A tryptophan near the start of the target chain marked one end of a largely helical binding site, rich in aromatic and aliphatic side chains and bordered by acidic ones. The target was apolipoprotein M from Sauria, possibly a single domain of it, and the binder was a 73-residue miniprotein.

Target sequence: MSGPWYYILYLYGVFVDAFSLCEDPVKLQASELNRDQETQGGSQYTYMTNIQCQNRTDRKEYLGRWLFVAAASASPSSLRTFTSLDSTLFNMTQSNNAEQLQLRAAIRLKTGQCVPKSWVYLLKEGSADLATEGRPHMKTELFSAKCQDSIIVQETDQDYHRILLYSRVLHPAEECIEDFKDKASCLGMEEFLLIPRTQDSCEFQDV

Starting binder: DALRRYAKSLSPKQGQKVMAPLFELILRAMAAEAAESGDEDAETEEEIEALVKEFKSMTPQEQNKEMKEFMAQ

Predicted complex (target, then binder):
Amino acid sequence: MSGPWYYILYLYGVFVDAFSLCEDPVKLQASELNRDQETQGGSQYTYMTNIQCQNRTDRKEYLGRWLFVAAASASPSSLRTFTSLDSTLFNMTQSNNAEQLQLRAAIRLKTGQCVPKSWVYLLKEGSADLATEGRPHMKTELFSAKCQDSIIVQETDQDYHRILLYSRVLHPAEECIEDFKDKASCLGMEEFLLIPRTQDSCEFQDV
Amino acid sequence: DALRRYAKSLSPKQGQKVMAPLFELILRAMAAEAAESGDEDAETEEEIEALVKEFKSMTPQEQNKEMKEFMAQ
Repeated sequence: MSGPWYYILYLYGVFVDAFSLCEDPVKLQASELNRDQETQGGSQYTYMTNIQCQNRTDRKEYLGRWLFVAAASASPSSLRTFTSLDSTLFNMTQSNNAEQLQLRAAIRLKTGQCVPKSWVYLLKEGSADLATEGRPHMKTELFSAKCQDSIIVQETDQDYHRILLYSRVLHPAEECIEDFKDKASCLGMEEFLLIPRTQDSCEFQDV
Repeated sequence: DALRRYAKSLSPKQGQKVMAPLFELILRAMAAEAAESGDEDAETEEEIEALVKEFKSMTPQEQNKEMKEFMAQ
């Protein structure tokens, strides 16, 4: 082993660690534990460990109300529809059909106008991906974010590929938004849009 | 330790600016070692430049995977 290789390997080790942020993100599971897995004895140790991990990434973590904080993509055209948005609120609920989620949006435009929208996500067995009813080419994936009050949504369709940052709180810590930008940059998504939250959110009552 | 802390403070894009020269340095060190031992399969200058160009076109995530796979050999 030659002397220069000592320094090369040292530098490699130092800077490869800098890219640890670009590891594959933790994907939230759409499926829930069934009750039979909770009672098995011999697999109970492994199952209890899995329950603890799944409880941290439980389906409940993505249900409820979310504020639209930021978006990123490789192309400005993938974000163009978001440029007119202000305080936009989502509510993710589980339908009567356990294999469907309803996403309702209360969109506040910068003009002050409220626009209600809703769509249905389909839960597929054996897949963590969400399909969208009526849009067969659209894929939606949910990921944990650095901050516990935030979630990352990846949307892929024929015409666009983007990631979105949702938050439970109106003003997430700056480190949460910077982490999102860094994850976007790891994916080559240098187009970034911070969504304003300057107006009151619209109400869901009419939808 | 100070260098390690600096490296951890880099954004993915800033990390790319460091990783590409490091990748080239590694390639050239391997080529020099192979040529010194008389290996006829030592990479040429044109081959090195092509590999570096390809590496620079990758996303940070792709570069991370490529470097790890390359160094594991």

Nothing here was measured: the structures were predicted, and every effect on binding was a model's judgement of the interface. Each candidate was made from, and compared with, the parent sequence, meaning the best design up to that point.

## Candidate 1: positions 11 and 22

Changing the binder's Ser11 to Asn and Leu22 to Met made it less likely to bind, by the model. Ser11, in a loop, had made no stable contact, while Leu22 in helix 2 had rested against the target's Leu11 and Tyr12. The candidate could not be placed reliably, and this pairing alone could not separate the two effects. Both changes were dropped.

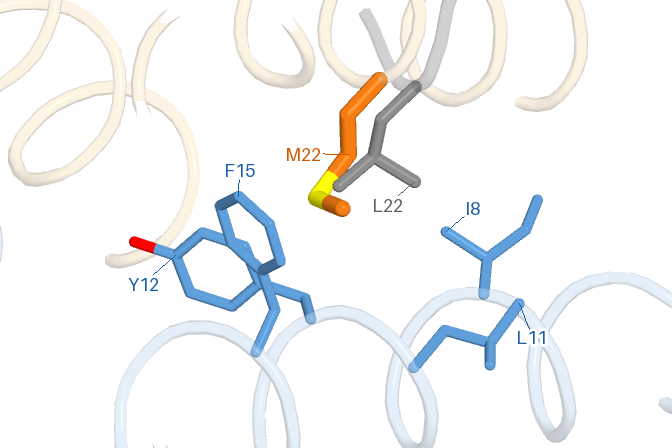
Leu22 to Met near the target's Leu11, Tyr12 and Phe15, with the old side chain gray, the new one orange and target residues blue. In every panel, a dashed line is a polar contact in that particular model; the description keeps to bonds found in a majority of the models.

## Candidate 2: position 19

With the binder's Met19 changed to Val, the modelled interface deteriorated. Methionine had reached from helix 2 to the target's Phe15 and Phe19. No dependable pose emerged for valine, which was probably too short to span both rings, so Met19 stayed.

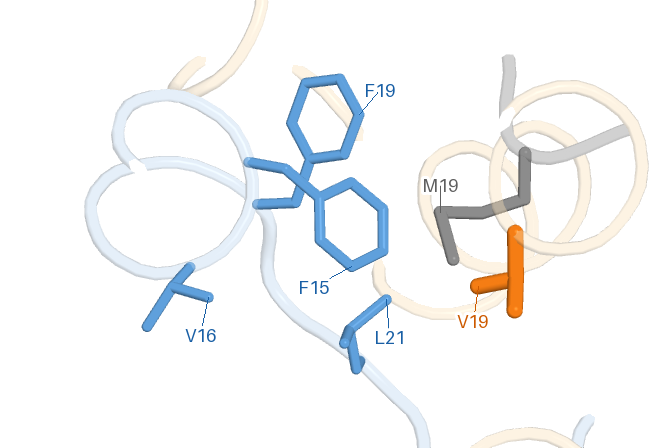
Met19 to Val beside the target's Phe15 and Phe19.

## Candidate 3: position 64

Changing Asn64 to Tyr in the binder's helix 4 improved the modelled interface. Asparagine had packed only against the target's Phe19. Tyrosine also reached Val16, Ser20, Cys22 and Glu23 on the target, and hydrogen-bonded to Glu23. A broad ring with a polar tip seemed to suit this mixed surface, although the binder's Lys68 lost its salt bridge to that glutamate. This candidate became the parent sequence.

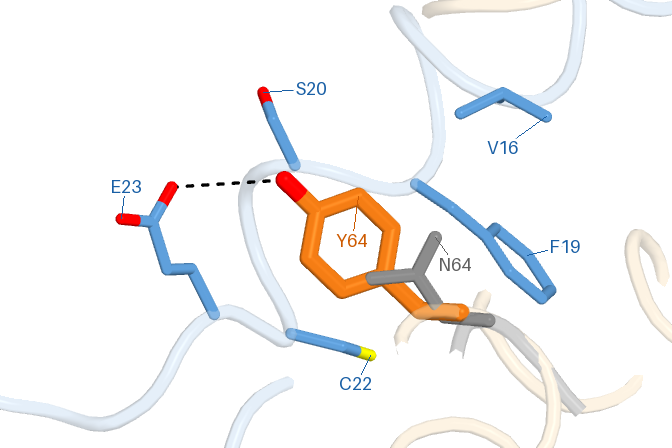
Asn64 to Tyr among the target's Val16, Phe19, Ser20, Cys22 and Glu23.

## Candidate 4: position 25

Leu25 to Ile, in the binder's helix 2, left the modelled interface essentially unchanged. Both isomers lay against the target's Ile8, suggesting that this hydrophobic contact tolerated either branching pattern. The parent sequence kept leucine.

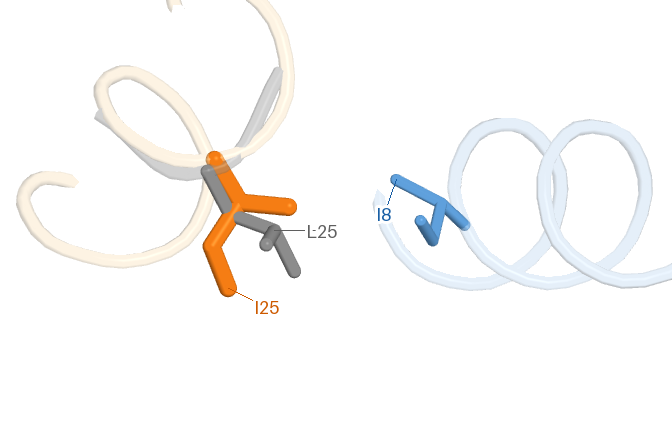
Leu25 to Ile next to the target's Ile8.

## Candidate 5: position 59

Changing Thr59 to Asp made the binder less likely to bind, by the model. This loop threonine had sat against the target's Leu187 and Gly188. The position of the candidate was uncertain, but a negative charge may have fitted poorly beside that nonpolar patch. Thr59 was retained.

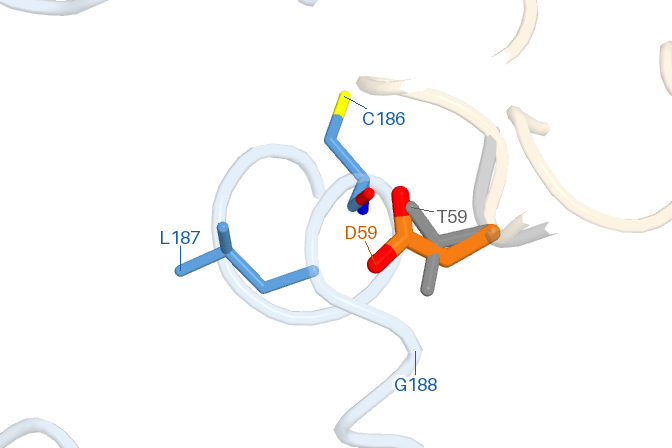
Thr59 to Asp by the target's Cys186, Leu187 and Gly188.

## Candidate 6: positions 68 and 71

When the binder's Lys68 was changed to Ile and Met71 to Phe, the modelled interface deteriorated sharply. In helix 4, Lys68 had only grazed the target's Val16 and Glu23, while Met71 had nestled against its Tyr12, Gly13 and Val16. No credible pose was found. Losing a positive charge near a glutamate or forcing in a rigid ring could each have contributed, and neither change was kept.

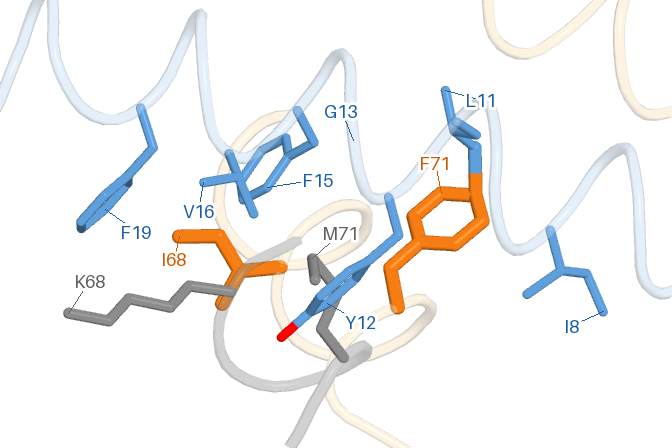
Lys68 to Ile and Met71 to Phe, with target residues including Tyr12, Gly13 and Val16.

## Candidate 7: position 60

Pro60 to Tyr left the binder far less likely to bind, by the model. At the start of helix 4, proline had fitted against the target's Phe19, Ser185 and Cys186. Tyrosine gave no trustworthy pose, perhaps because it replaced a compact ring that restrained the backbone with a much bulkier one. Pro60 stayed.

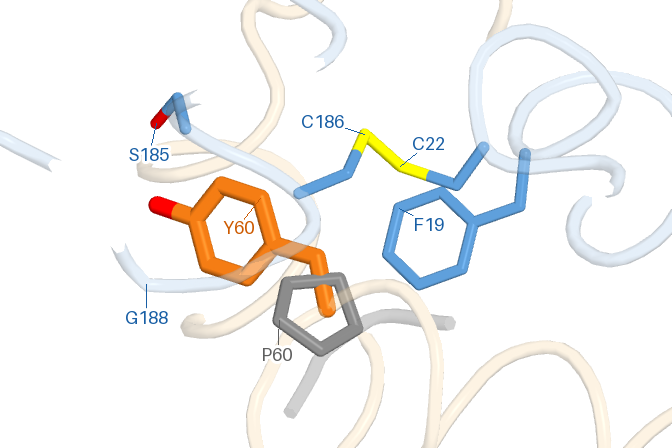
Pro60 to Tyr near the target's Phe19, Ser185 and Cys186.

## Candidate 8: position 60

The binder's Pro60 to Gln change caused the modelled interface to deteriorate. This candidate also lacked a reliable pose. Since both an aromatic and a flexible polar replacement fared worse, proline's small, rigid shape probably mattered where it met the target's Phe19 and Cys186. It was retained again.

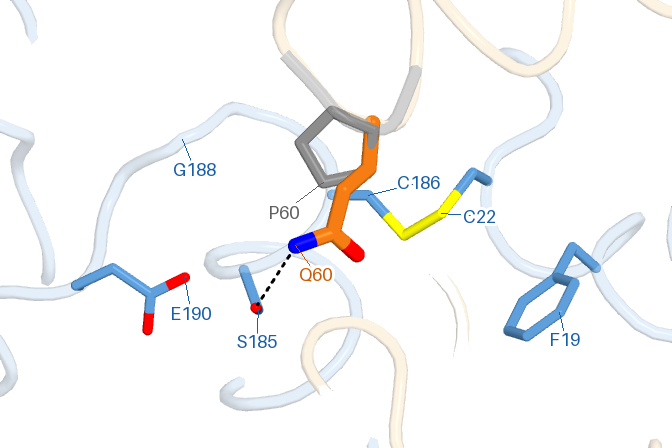
Pro60 to Gln near the target's Phe19, Cys22, Ser185 and Cys186.

## Candidate 9: position 68

After Lys68 was changed to Arg, the binder was about as likely to bind as before, by the model. Arginine formed a salt bridge with the target's Glu23, which lysine had only brushed. Elsewhere, the binder's Arg4 lost a hydrogen bond to the target's Tyr10, possibly offsetting the gain. Lysine remained in the parent sequence.

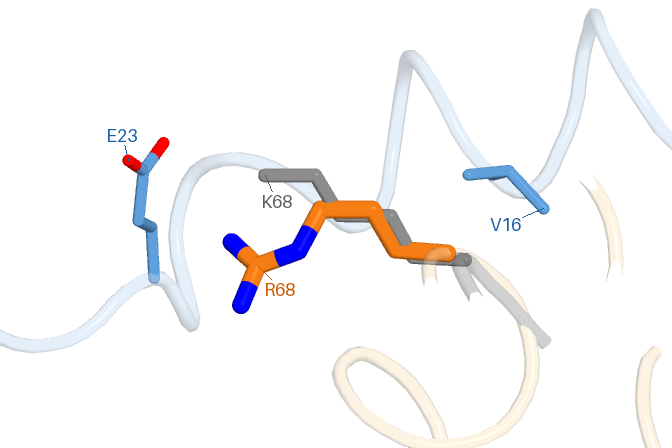
Lys68 to Arg alongside the target's Val16 and Glu23.

## Candidate 10: position 16

Changing Gln16 to Glu in the binder's helix 2 made the modelled interface deteriorate. Glutamine had made only glancing contact with the target's Phe19, and the candidate had no well-defined pose, so the contacts explained little. Added negative charge may have been unwelcome near this acid-bordered site. The change was discarded.

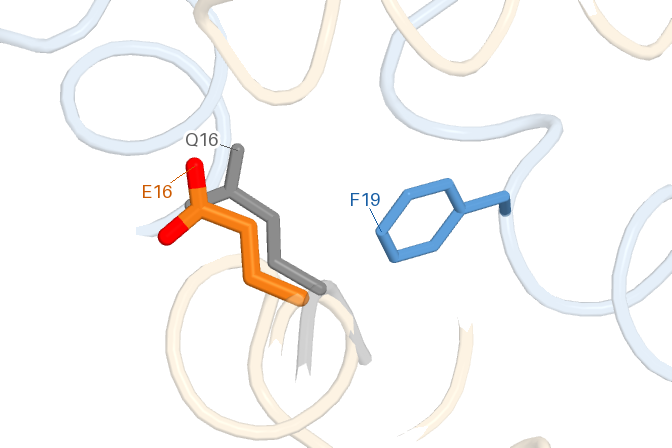
Gln16 to Glu beside the target's Phe19.

## Candidate 11: position 15

Gly15 to Leu made the binder far more likely to bind, by the model. With no side chain, glycine had scarcely reached the target's Phe19, whereas leucine packed against both that ring and the target's Ala18. It probably filled a hydrophobic gap and may also have steadied helix 2, since leucine favors helices much more than glycine does. Other contacts shifted too, including a new salt bridge from the binder's Lys8 to the target's Asp17. This became the parent sequence.

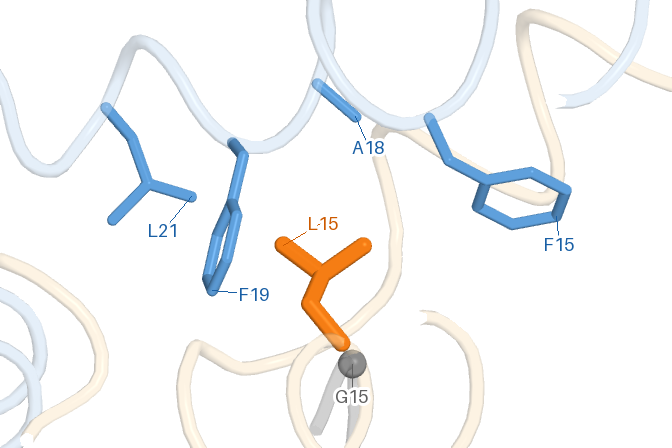
Gly15 to Leu with the target's Phe15, Ala18, Phe19 and Leu21.

## Candidate 12: positions 1 and 67

With the binder's Asp1 changed to Gly and Met67 to Tyr, the modelled interface improved. Glycine gave up aspartate's hydrogen bond to the target's Tyr10. In helix 4, Tyr67 preserved methionine's backbone hydrogen bond to the target's Tyr12 and its packing on Tyr12 and Phe19, but no longer met Val16. Aromatic packing may have helped, though the contacts did not explain the gain and neither change was tested alone. Both entered the parent sequence.

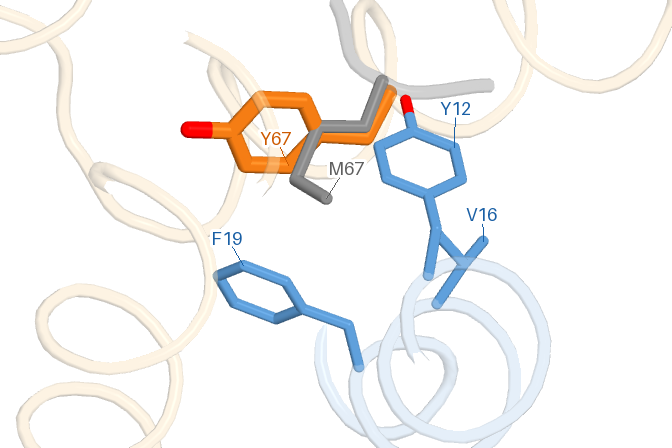
Met67 to Tyr by the target's Tyr12, Val16 and Phe19.

## Candidate 13: positions 4 and 13

Changing the binder's Arg4 to Glu and Lys13 to Arg brought a steep deterioration in the modelled interface. In helix 1, Glu4 still packed on the target's Val14 and gained a hydrogen bond to its Tyr10, but arginine's salt bridge to the target's Asp17 was gone. Arg13 only skimmed the target's Ser185 and Glu190, where lysine had packed against Glu190. Charge reversal near an aspartate was a plausible cause, though it was not isolated. Neither change was kept.

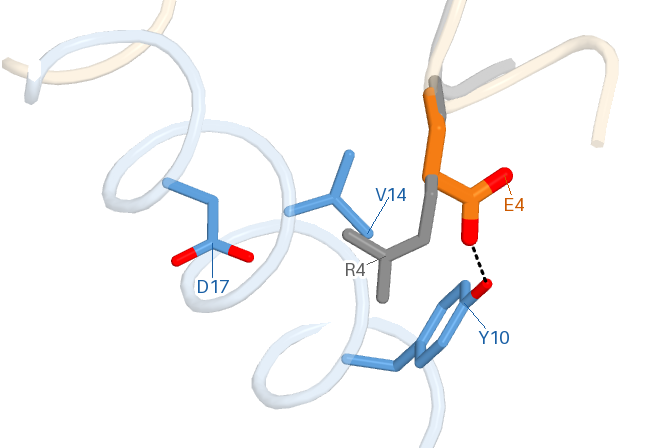
Arg4 to Glu near the target's Tyr10, Val14 and Asp17.

## Candidate 14: position 11

Ser11 to Asn on its own made no appreciable difference to the modelled interface. The binder's loop serine had no lasting contact, and asparagine merely brushed the target's Asp182. This hinted that Leu22 to Met had caused the first candidate's decline, although the parent sequence had changed since then. Ser11 stayed.

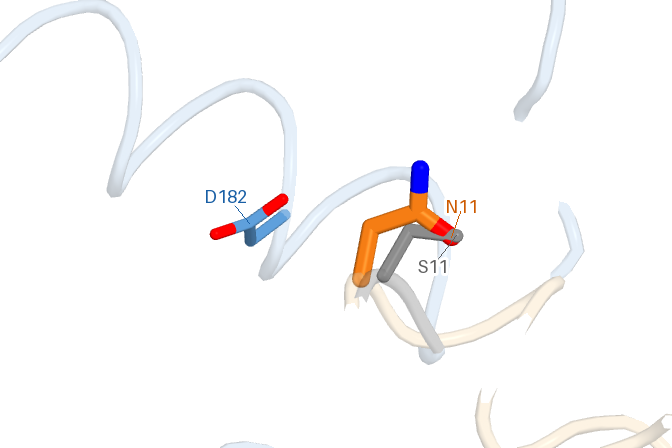
Ser11 to Asn next to the target's Asp182.

## Candidate 15: positions 19 and 29

Together, Met19 to Val and Ala29 to Gly left the binder much less likely to bind, by the model. Methionine had packed against the target's Tyr12, Phe15 and Phe19, but valine reached only Phe15, consistent with its earlier decline as a single change. Glycine lost alanine's contact with the target's Trp5 and may have loosened helix 2, although its share of the effect was unknown. Both changes were dropped.

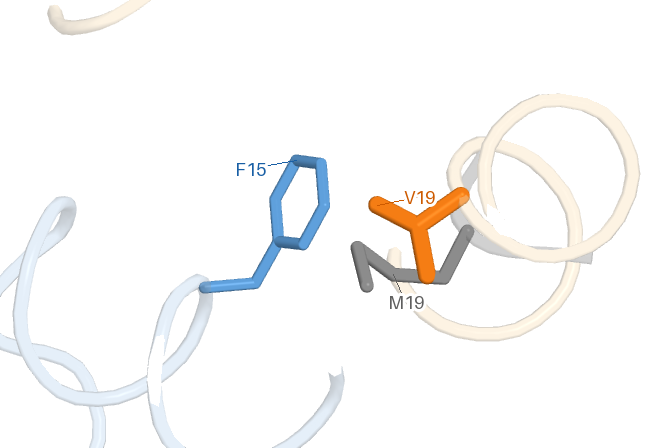
Met19 to Val beside the target's Phe15, with the old binder overlaid on the new pose.

## What the predictions favored

The best design was candidate 12, which carried Asp1 to Gly, Gly15 to Leu, Asn64 to Tyr and Met67 to Tyr. Its interface was predicted with confidence, and it was far more likely to bind than the starting design, by the model.

Final binder: GALRRYAKSLSPKQLQKVMAPLFELILRAMAAEAAESGDEDAETEEEIEALVKEFKSMTPQEQYKEYKEFMAQ

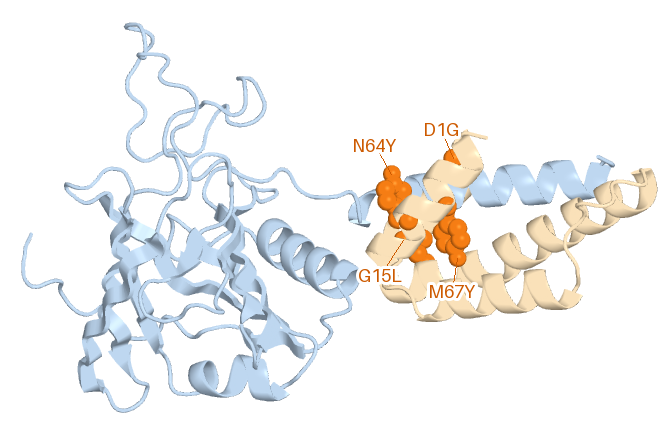
The whole final complex, with the target pale blue, the binder pale orange and side chains that differ from the start as orange spheres.

The predictions favored thorough hydrophobic coverage of the target's Tyr12, Phe15 and Phe19. On the binder, that meant leucine at 15, a long methionine at 19, compact proline at 60 and a tyrosine at 64 that could also hydrogen-bond to the target's Glu23. The binder's Leu22, Tyr67 and Met71 completed the packing around the target's Tyr12, while its Ala29 met the target's Trp5. Either leucine or isoleucine served at binder position 25.

Around this core, the preferred models placed the binder's Arg4 and Lys8 opposite the target's Asp17, and lysine or arginine at 68 near the target's Glu23. The predictions argued against shortening the binder's Met19, replacing its Pro60 with tyrosine or glutamine, and putting acidic side chains at its positions 16, 59 and, less certainly, 4.